Q: The target is the bacterial monooxygenase ydhR: MSVILQFDFELPPEVLGDALTASAQDLAKSITQEPGFIAKIWTENLQTGDAGGLYLFEDEASALKYAEMHSVRAVQMGGVNPRFKIYTVNKTLSGITSGDKFTRILAE

The starting binder is a nanobody: QWQLVESGGGLVQAGGSLRLSCTASGRDFIIPLAGWYRQTAGNEREWVAYIFLNGIPIYADSVKGRFTISRDNAKNTVYLQMNSLKPEDTAVYYCAAAFVTKYGRRLPSKRRSWGQGTPVTVSS

Here is the predicted structure of the unmutated complex.
């Protein structure tokens, strides 16, 4: 079943935001080709330098294989403390709390 | 234990050039990202440039085209070549880096380690 991969690392805030958008276009395109990939929300905190994303993958095995590769790649991209966790979704509770609205920010 | 040491600062006329160096020392580390900041009296440190482990540089707008950052991973050294210097480039220049294990785990307790600073004065 589909899983959420939460993958995080740290970068200096100066390389996040617009700088990351400009430099990571090809990376973003390549991520859409990963086996089992469904979707990613790119997340960042410009105050702390925490960065990463919330991914949706078709299954745990695909998510884990990606996370292990990306832990190495994140250091090559300048990241510090790469880390991840893989979750299943509580569909009943997420439905009650309107979990499908997480992507509304993309339309703003 | 893990240290950054800067050198290369000095006095130069406007339009001149300087090359700053920053050498990292310590045991069993890599530096995923290193760079330079500068500071004038009474102001916060201003980011100048970073260089990633793979050698790709990124620059602040104020120095693009005039400054070049590079690194020699065998020597654990980062360079800042500063050309076409202007009086507003006058500052104390600080090297900054993160020291990590081969798995990316932070070695010092702080997000960044800093050098002692190297002063650069550009006279008109």
């Amino acid at each position: 079943m589909s899983v959420i991969l939460q993958f995080d690392f740290e970068l200096p805030p100066e390389v996040l935001g617009d700088a990351l958008t400009a430099s990571a276009q090809d990376l973003a395109k390549s991520i859409t080709q990963e086996p089992g990939f469904i979707a990613k929300i790119w997340t960042e905190n410009l105050q702390t330098g925490d960065a990463g994303g919330l991914y949706l993958f078709e299954d745990e095995a695909s998510a884990l294989k990606y996370a292990e590769m990306h832990s190495v790649r994140a250091v090559q991209m300048g990241g510090v403390n790469p880390r991840f966790k893989i979750y299943t979704v509580n569909k009943t509770l997420s439905g009650i709390t309107s979990g499908d609205k997480f992507t509304r920010i993309l339309a703003e | 234990q893990w240290q950054l040491v800067e050198s290369g600062g000095g006095l130069v006329q406007a339009g001149g050039s300087l090359r700053l160096s920053c050498t990292a020392s310590g045991r069993d580390f890599i530096i995923p990202l290193a760079g330079w900041y500068r500071q004038t009296a009474g102001n916060e440190r201003e980011w100048v440039a970073y260089i990633f482990l793979n050698g790709i540089p990124i620059y602040a707008d104020s120095v693009k085209g005039r400054f070049t950052i590079s690194r020699d991973n065998a020597k654990n050294t980062v360079y800042l070549q500063m050309n076409s210097l202007k009086p507003e480039d006058t500052a104390v220049y600080y090297c900054a880096a993160a020291f990590v294990t081969k798995y990316g785990r932070r070695l010092p307790s702080k997000r960044r380690s800093w050098g002692q600073g190297t002063p650069v004065t550009v006279s008109s």

How does it sit?

A: Mostly against two target loops. Binder Tyr37, Trp47, Tyr50 and Arg112 meet the loop from Pro12 to Val15, while binder Pro32, Phe52, Val100, Gly104 and Arg106 follow a helix end and loop from Val75 to Asn81. Binder Leu33 touches both regions, and Arg106 and Arg111 form salt bridges with target Glu10. Numbering runs sequentially along each chain, without an antibody scheme. Every structure and effect on binding here is computed rather than measured.

Q: Could Pro32Asn in CDR1 boost binding?

A: No, it is predicted to reduce binding sharply. Proline rests against target Val75 and Gly78, whereas the mutant cannot be placed reliably. The rigid, nonpolar ring may both shape CDR1 and suit that surface.

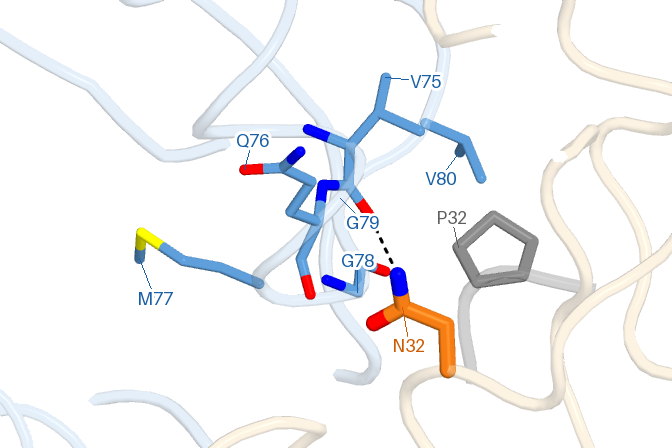
Pro32Asn beside target Val75 to Val80, with the old side chain gray, the new one orange and target residues blue. Dashes in these pictures mark polar contacts in a single prediction; a bond that most other predictions lack is treated as absent in the text.

Q: So if I introduce Tyr50Trp in CDR2, does binding go down?

A: Yes, predicted binding drops steeply. Tyrosine lies against target Pro12 and Val15, and with tryptophan no dependable arrangement emerges. The larger double ring may not fit there.

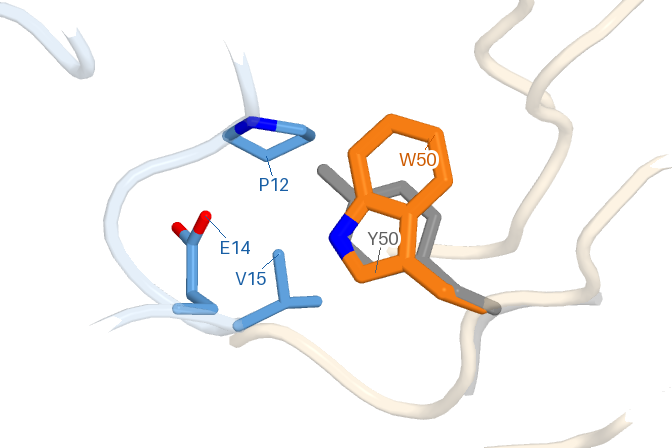
Tyr50Trp laid onto the earlier pose, with target Pro12, Glu14 and Val15.

Q: Can the Thr101Asp mutant out-bind the starting design?

A: Yes, it is predicted to, and it becomes the working design. Neither residue at this CDR3 position keeps a steady hold on the target, so the contacts do not explain the gain.

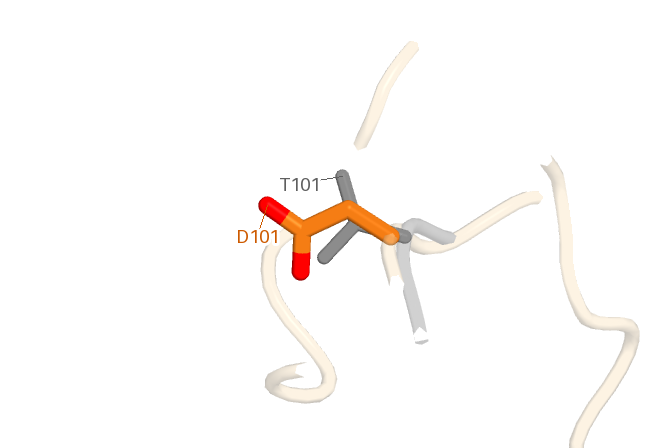
Thr101Asp, with no target residue close enough to draw.

Q: How does Arg112Phe in CDR3 look for binding?

A: Promising: modelled binding improves, and the substitution is kept. In the working design, the arginine no longer forms its initial salt bridge and only grazes target Pro12 and Glu14. Phenylalanine just brushes Pro12, but binder Tyr50 gains a hydrogen bond to target Glu14, and binder Asn54 gains packing and a backbone hydrogen bond with target Gln76. The benefit may therefore be indirect.

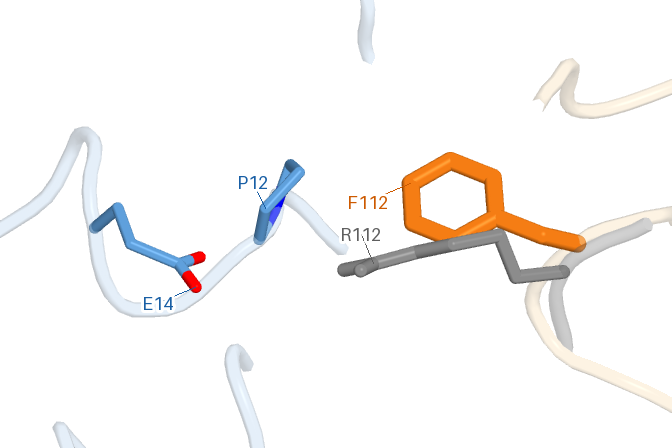
Arg112Phe with target Pro12 and Glu14.

Q: Might a mutant with both Leu53His and Gly104Leu be expected to bind more poorly?

A: Yes, much poorer binding is expected. In CDR2, histidine gives up leucine's packing against target Val75 and Gln76. In CDR3, position 104 trades its backbone hydrogen bond with target Asn81 for contact with Val72. The binder shifts, and its Phe52 leaves target Met77 and Gly78. This pair alone cannot show which substitution costs more.

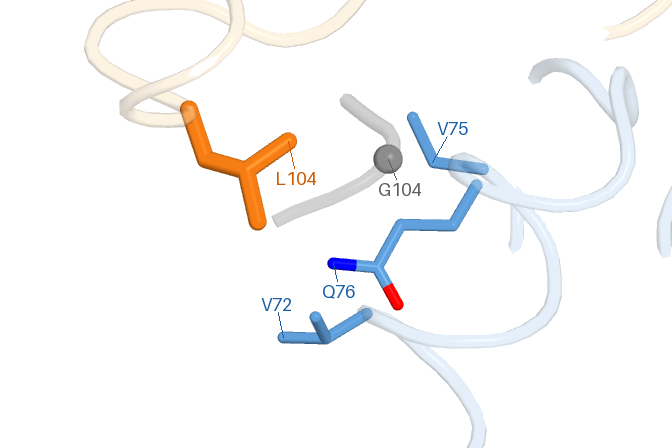
Gly104Leu with target Val72, Val75 and Gln76, the old binder laid onto the new pose.

Q: Rate Ala98Val in CDR3 as positive, negative or null for affinity.

A: Negative, by prediction. Either side chain only skims target Val80. Binder Tyr50 and Arg111 gain some packing, but Trp47 loses target Glu14 and Phe52 loses target Val15. The added bulk may unsettle its neighbours.

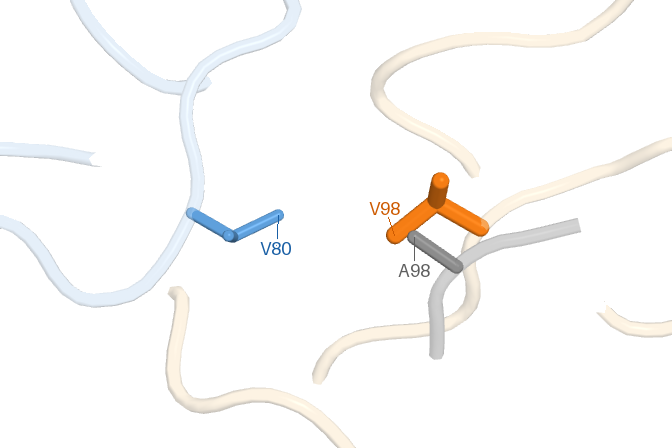
Ala98Val with target Val80.

Q: Could Tyr50His strengthen the binder's hold?

A: No, it is predicted to weaken it greatly. Histidine touches target Pro12 and Glu14 but lacks tyrosine's hydrogen bond to Glu14 and its packing against Val15, perhaps because it is shorter. Binder Phe52 also loses Val15. Gains elsewhere, including a hydrogen bond from binder Tyr37 to Glu14, apparently do not compensate.

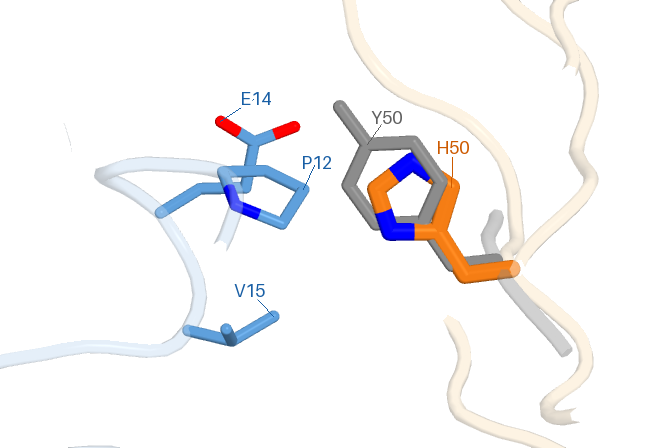
Tyr50His with target Pro12, Glu14 and Val15.

Q: If I introduce Ala98Trp, does binding go down?

A: Yes, computed binding falls a long way. Alanine sits just within reach of target Val80, and the tryptophan mutant has no trustworthy placement. Together with the valine result, this suggests there is little spare room here.

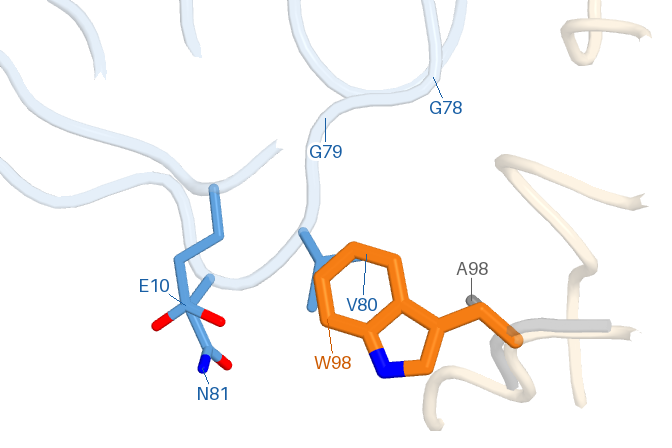
Ala98Trp laid onto the earlier pose, with target Glu10 and Gly78 to Asn81.

Q: Can the Phe52Ala mutant out-bind the working design?

A: Yes, in the predictions it can, and it is carried forward. The CDR2 phenylalanine touches target Val15, Met77 and Gly78, while alanine keeps only Met77. Lost contacts do not explain an improvement, though the ring may have been crowding the site.

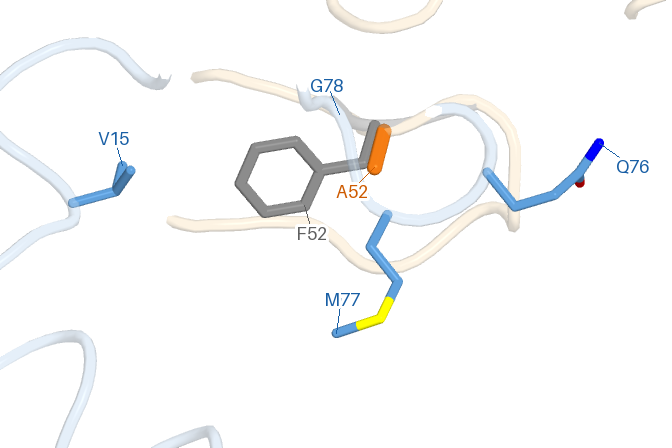
Phe52Ala with target Val15, Gln76, Met77 and Gly78.

Q: How does Gly104Leu look on its own?

A: Poor; predicted binding deteriorates. This time leucine keeps the backbone hydrogen bond with target Asn81 and adds packing against Ser71, Val75 and Pro82, while binder Arg106 gains target Val80. The cost is not evident from these contacts; possibly the loop prefers a backbone shape that glycine adopts more easily.

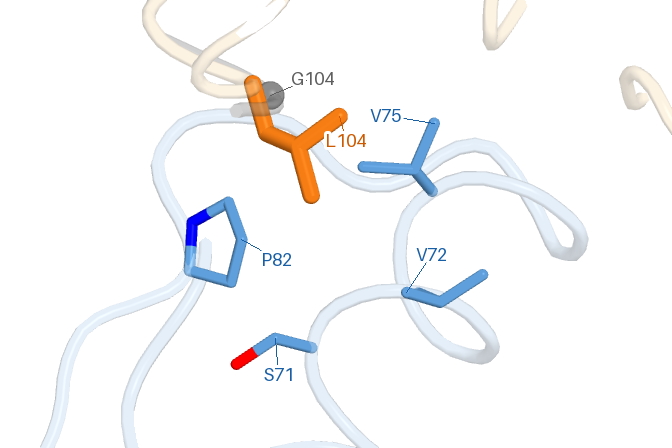
Gly104Leu with target Ser71, Val72, Val75 and Pro82.

Q: Might Gly104Thr be expected to bind more poorly?

A: Yes, far poorer binding is expected. Glycine's backbone bond with target Asn81 disappears, and binder Arg106 loses both its salt bridge to Glu10 and its hydrogen bond to Asn81. Binder Arg105 pairs with Asn81 instead and Leu107 meets target Val80, suggesting that CDR3 slips along the target loop.

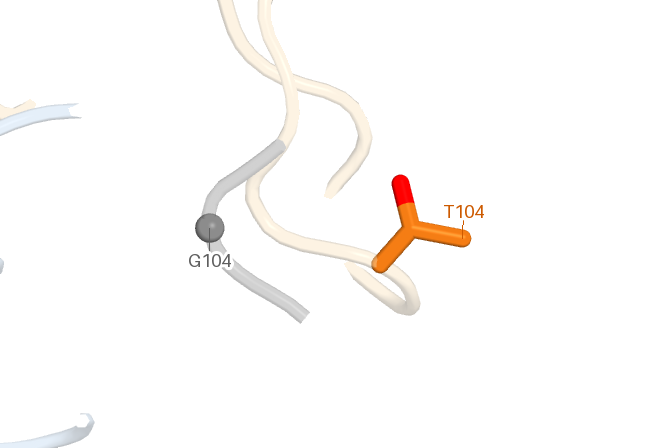
Gly104Thr, the old binder laid onto the new pose, with no target residue near enough to draw.

Q: Rate Gly104Arg as positive, negative or null for affinity.

A: Strongly negative, as modelled. Arginine finds no lasting contact to replace the bond with target Asn81, and binder Arg106 again lets go of Glu10 and Asn81. A long, charged side chain seems to disturb this stretch much as threonine does.

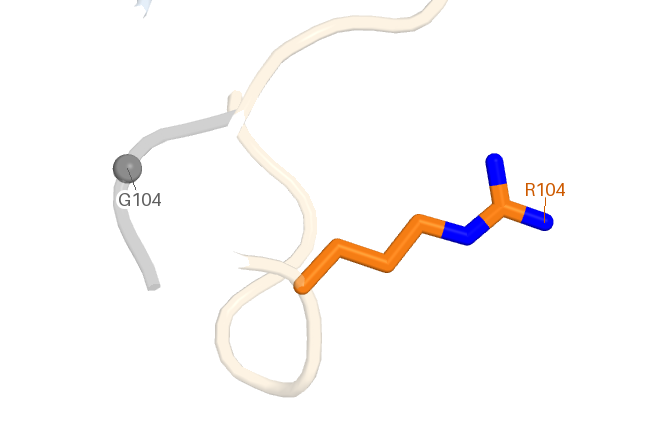
Gly104Arg, the old binder laid onto the new pose, with no target residue in drawing range.

Q: Could Tyr103Val with Arg106Gln, both in CDR3, boost binding?

A: No, predicted binding stays level, so neither is kept. Position 103 only grazes target Pro82 either way. Glutamine gives up the salt bridge with target Glu10 but retains the backbone hydrogen bond to Asn81 and leans on Val80. The salt bridge thus looks dispensable, at least in this pairing.

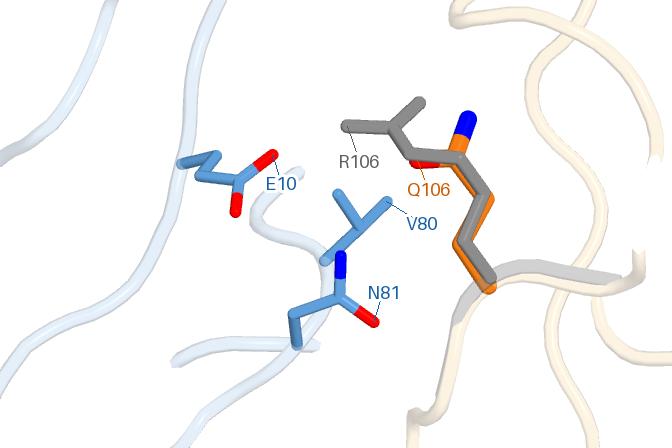
Arg106Gln with target Glu10, Val80 and Asn81.

Q: So if I introduce Phe112Ile, does binding go down?

A: No, it is predicted to hold steady, and phenylalanine stays. The faint touch on target Pro12 goes, while binder Arg106 picks up target Val80. An aromatic ring appears unnecessary at 112.

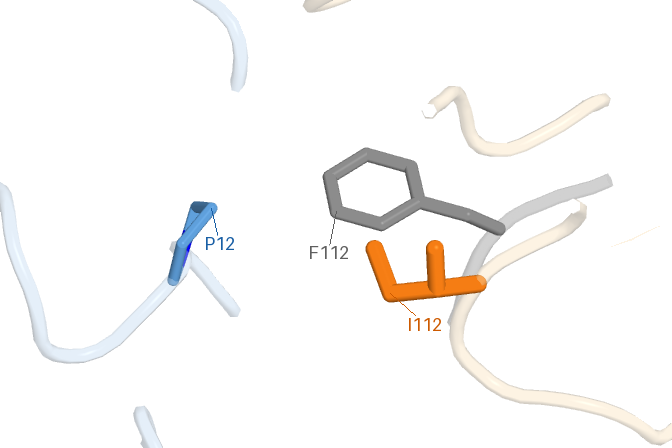
Phe112Ile with target Pro12.

Q: Can the Ile58Val mutant out-bind the working design?

A: No, the prediction is a tie, and the working design stands. Both side chains reach from CDR2 to target Val15, so isoleucine's extra methyl group seems to add little.

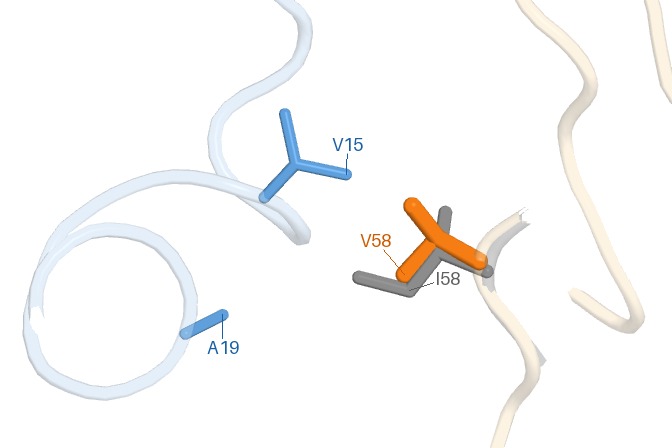
Ile58Val with target Val15 and Ala19.

Q: How does Tyr50Val with Asn54Ile look?

A: Unremarkable, with computed binding unchanged, and the pair is set aside. Valine loses tyrosine's contacts with target Pro12 and Glu14 and scarcely reaches Val15. Isoleucine keeps asparagine's backbone bond and packing with target Gln76 and adds nonpolar Met77. Binder Tyr37 and Trp47 also gain packing against target Glu14 and Val15, respectively. Gains may offset losses, but neither substitution is seen alone.

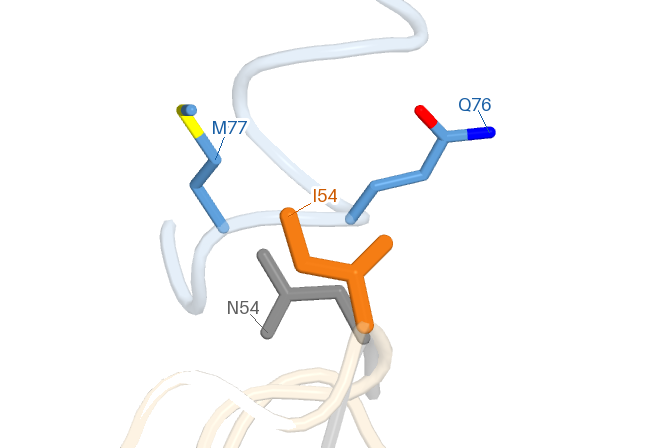
Asn54Ile with target Gln76 and Met77.

Q: Might Ile58Trp with Arg105His be expected to bind more poorly?

A: No; it is expected to bind better, and both join the working design. Tryptophan, like isoleucine, lies against target Val15, and histidine, like arginine, only brushes target Asn81. Binder Tyr50 gains packing against target Glu14. A broader nonpolar face over Val15 may help, but the credit cannot be divided between the substitutions.

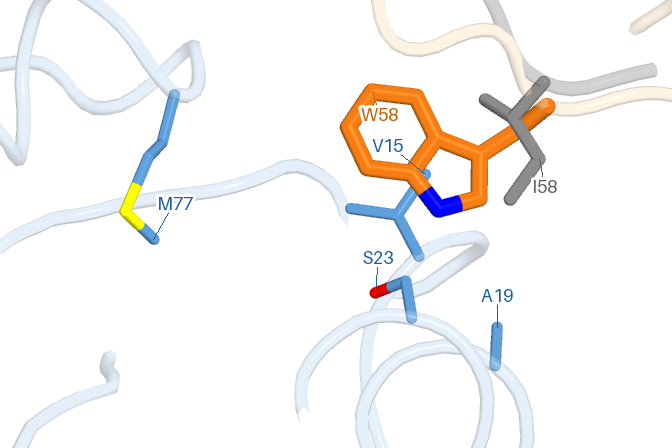
Ile58Trp with target Val15, Ala19, Ser23 and Met77.

Q: Rate Gly104Ile as positive, negative or null for affinity.

A: Negative, according to the prediction, so glycine stays. Isoleucine loses the backbone bond with target Asn81, and binder Arg106 parts from Glu10 and Asn81. Nonpolar, polar and charged replacements all fare worse, which suggests that this position is best without a side chain.

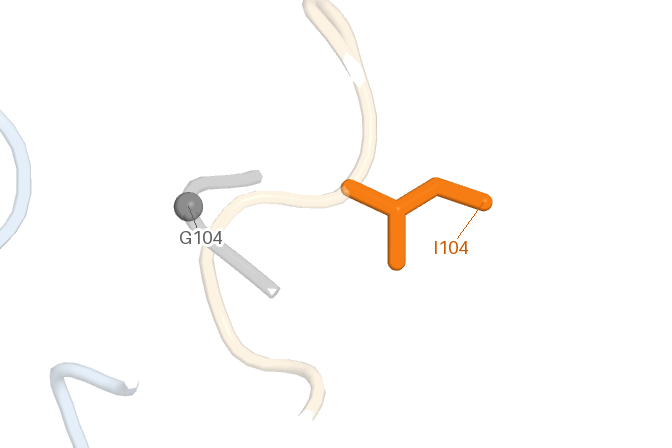
Gly104Ile, the old binder laid onto the new pose, with no target residue close enough to show.

Q: Which design ranks best overall?

A: The one carrying Phe52Ala, Ile58Trp, Thr101Asp, Arg105His and Arg112Phe. It is predicted to bind far better than the start, and its interface is modelled with confidence: QWQLVESGGGLVQAGGSLRLSCTASGRDFIIPLAGWYRQTAGNEREWVAYIALNGIPWYADSVKGRFTISRDNAKNTVYLQMNSLKPEDTAVYYCAAAFVDKYGHRLPSKRFSWGQGTPVTVSS

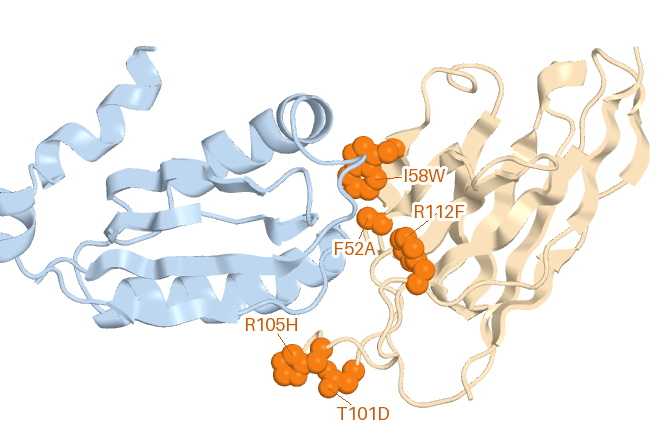
The whole final complex, with the target pale blue, the binder pale orange and side chains that differ from the start as orange spheres.

Q: What does this target want from a binder?

A: The predictions favor nonpolar cover over both target loops, supported by backbone hydrogen bonds. Around target Pro12, Glu14 and Val15, that means binder Leu33 and the aromatic Trp47, Tyr50 and Trp58, with the tyrosine also hydrogen bonding to Glu14. Along target Val75 to Val80, they favor compact nonpolar residues: binder Pro32, Ala52 and Val100.

The backbone bonds run from binder Leu53 and Asn54 to target Gln76, and from binder Gly104 and Arg106 to target Asn81, while binder Arg111 reaches the backbone of target Leu11 and Thr48. Positions 54 and 106 accept other side chains in paired substitutions that preserve their bonds. At the margins, the predictions prefer aspartate to threonine at 101, and phenylalanine or isoleucine at 112.

They argue against replacing Gly104, enlarging Ala98, putting asparagine at 32, or putting histidine or tryptophan at 50. Extra contact is not enough in itself: alanine at 52 touches less and ranks higher, while leucine at 104 touches more and ranks lower.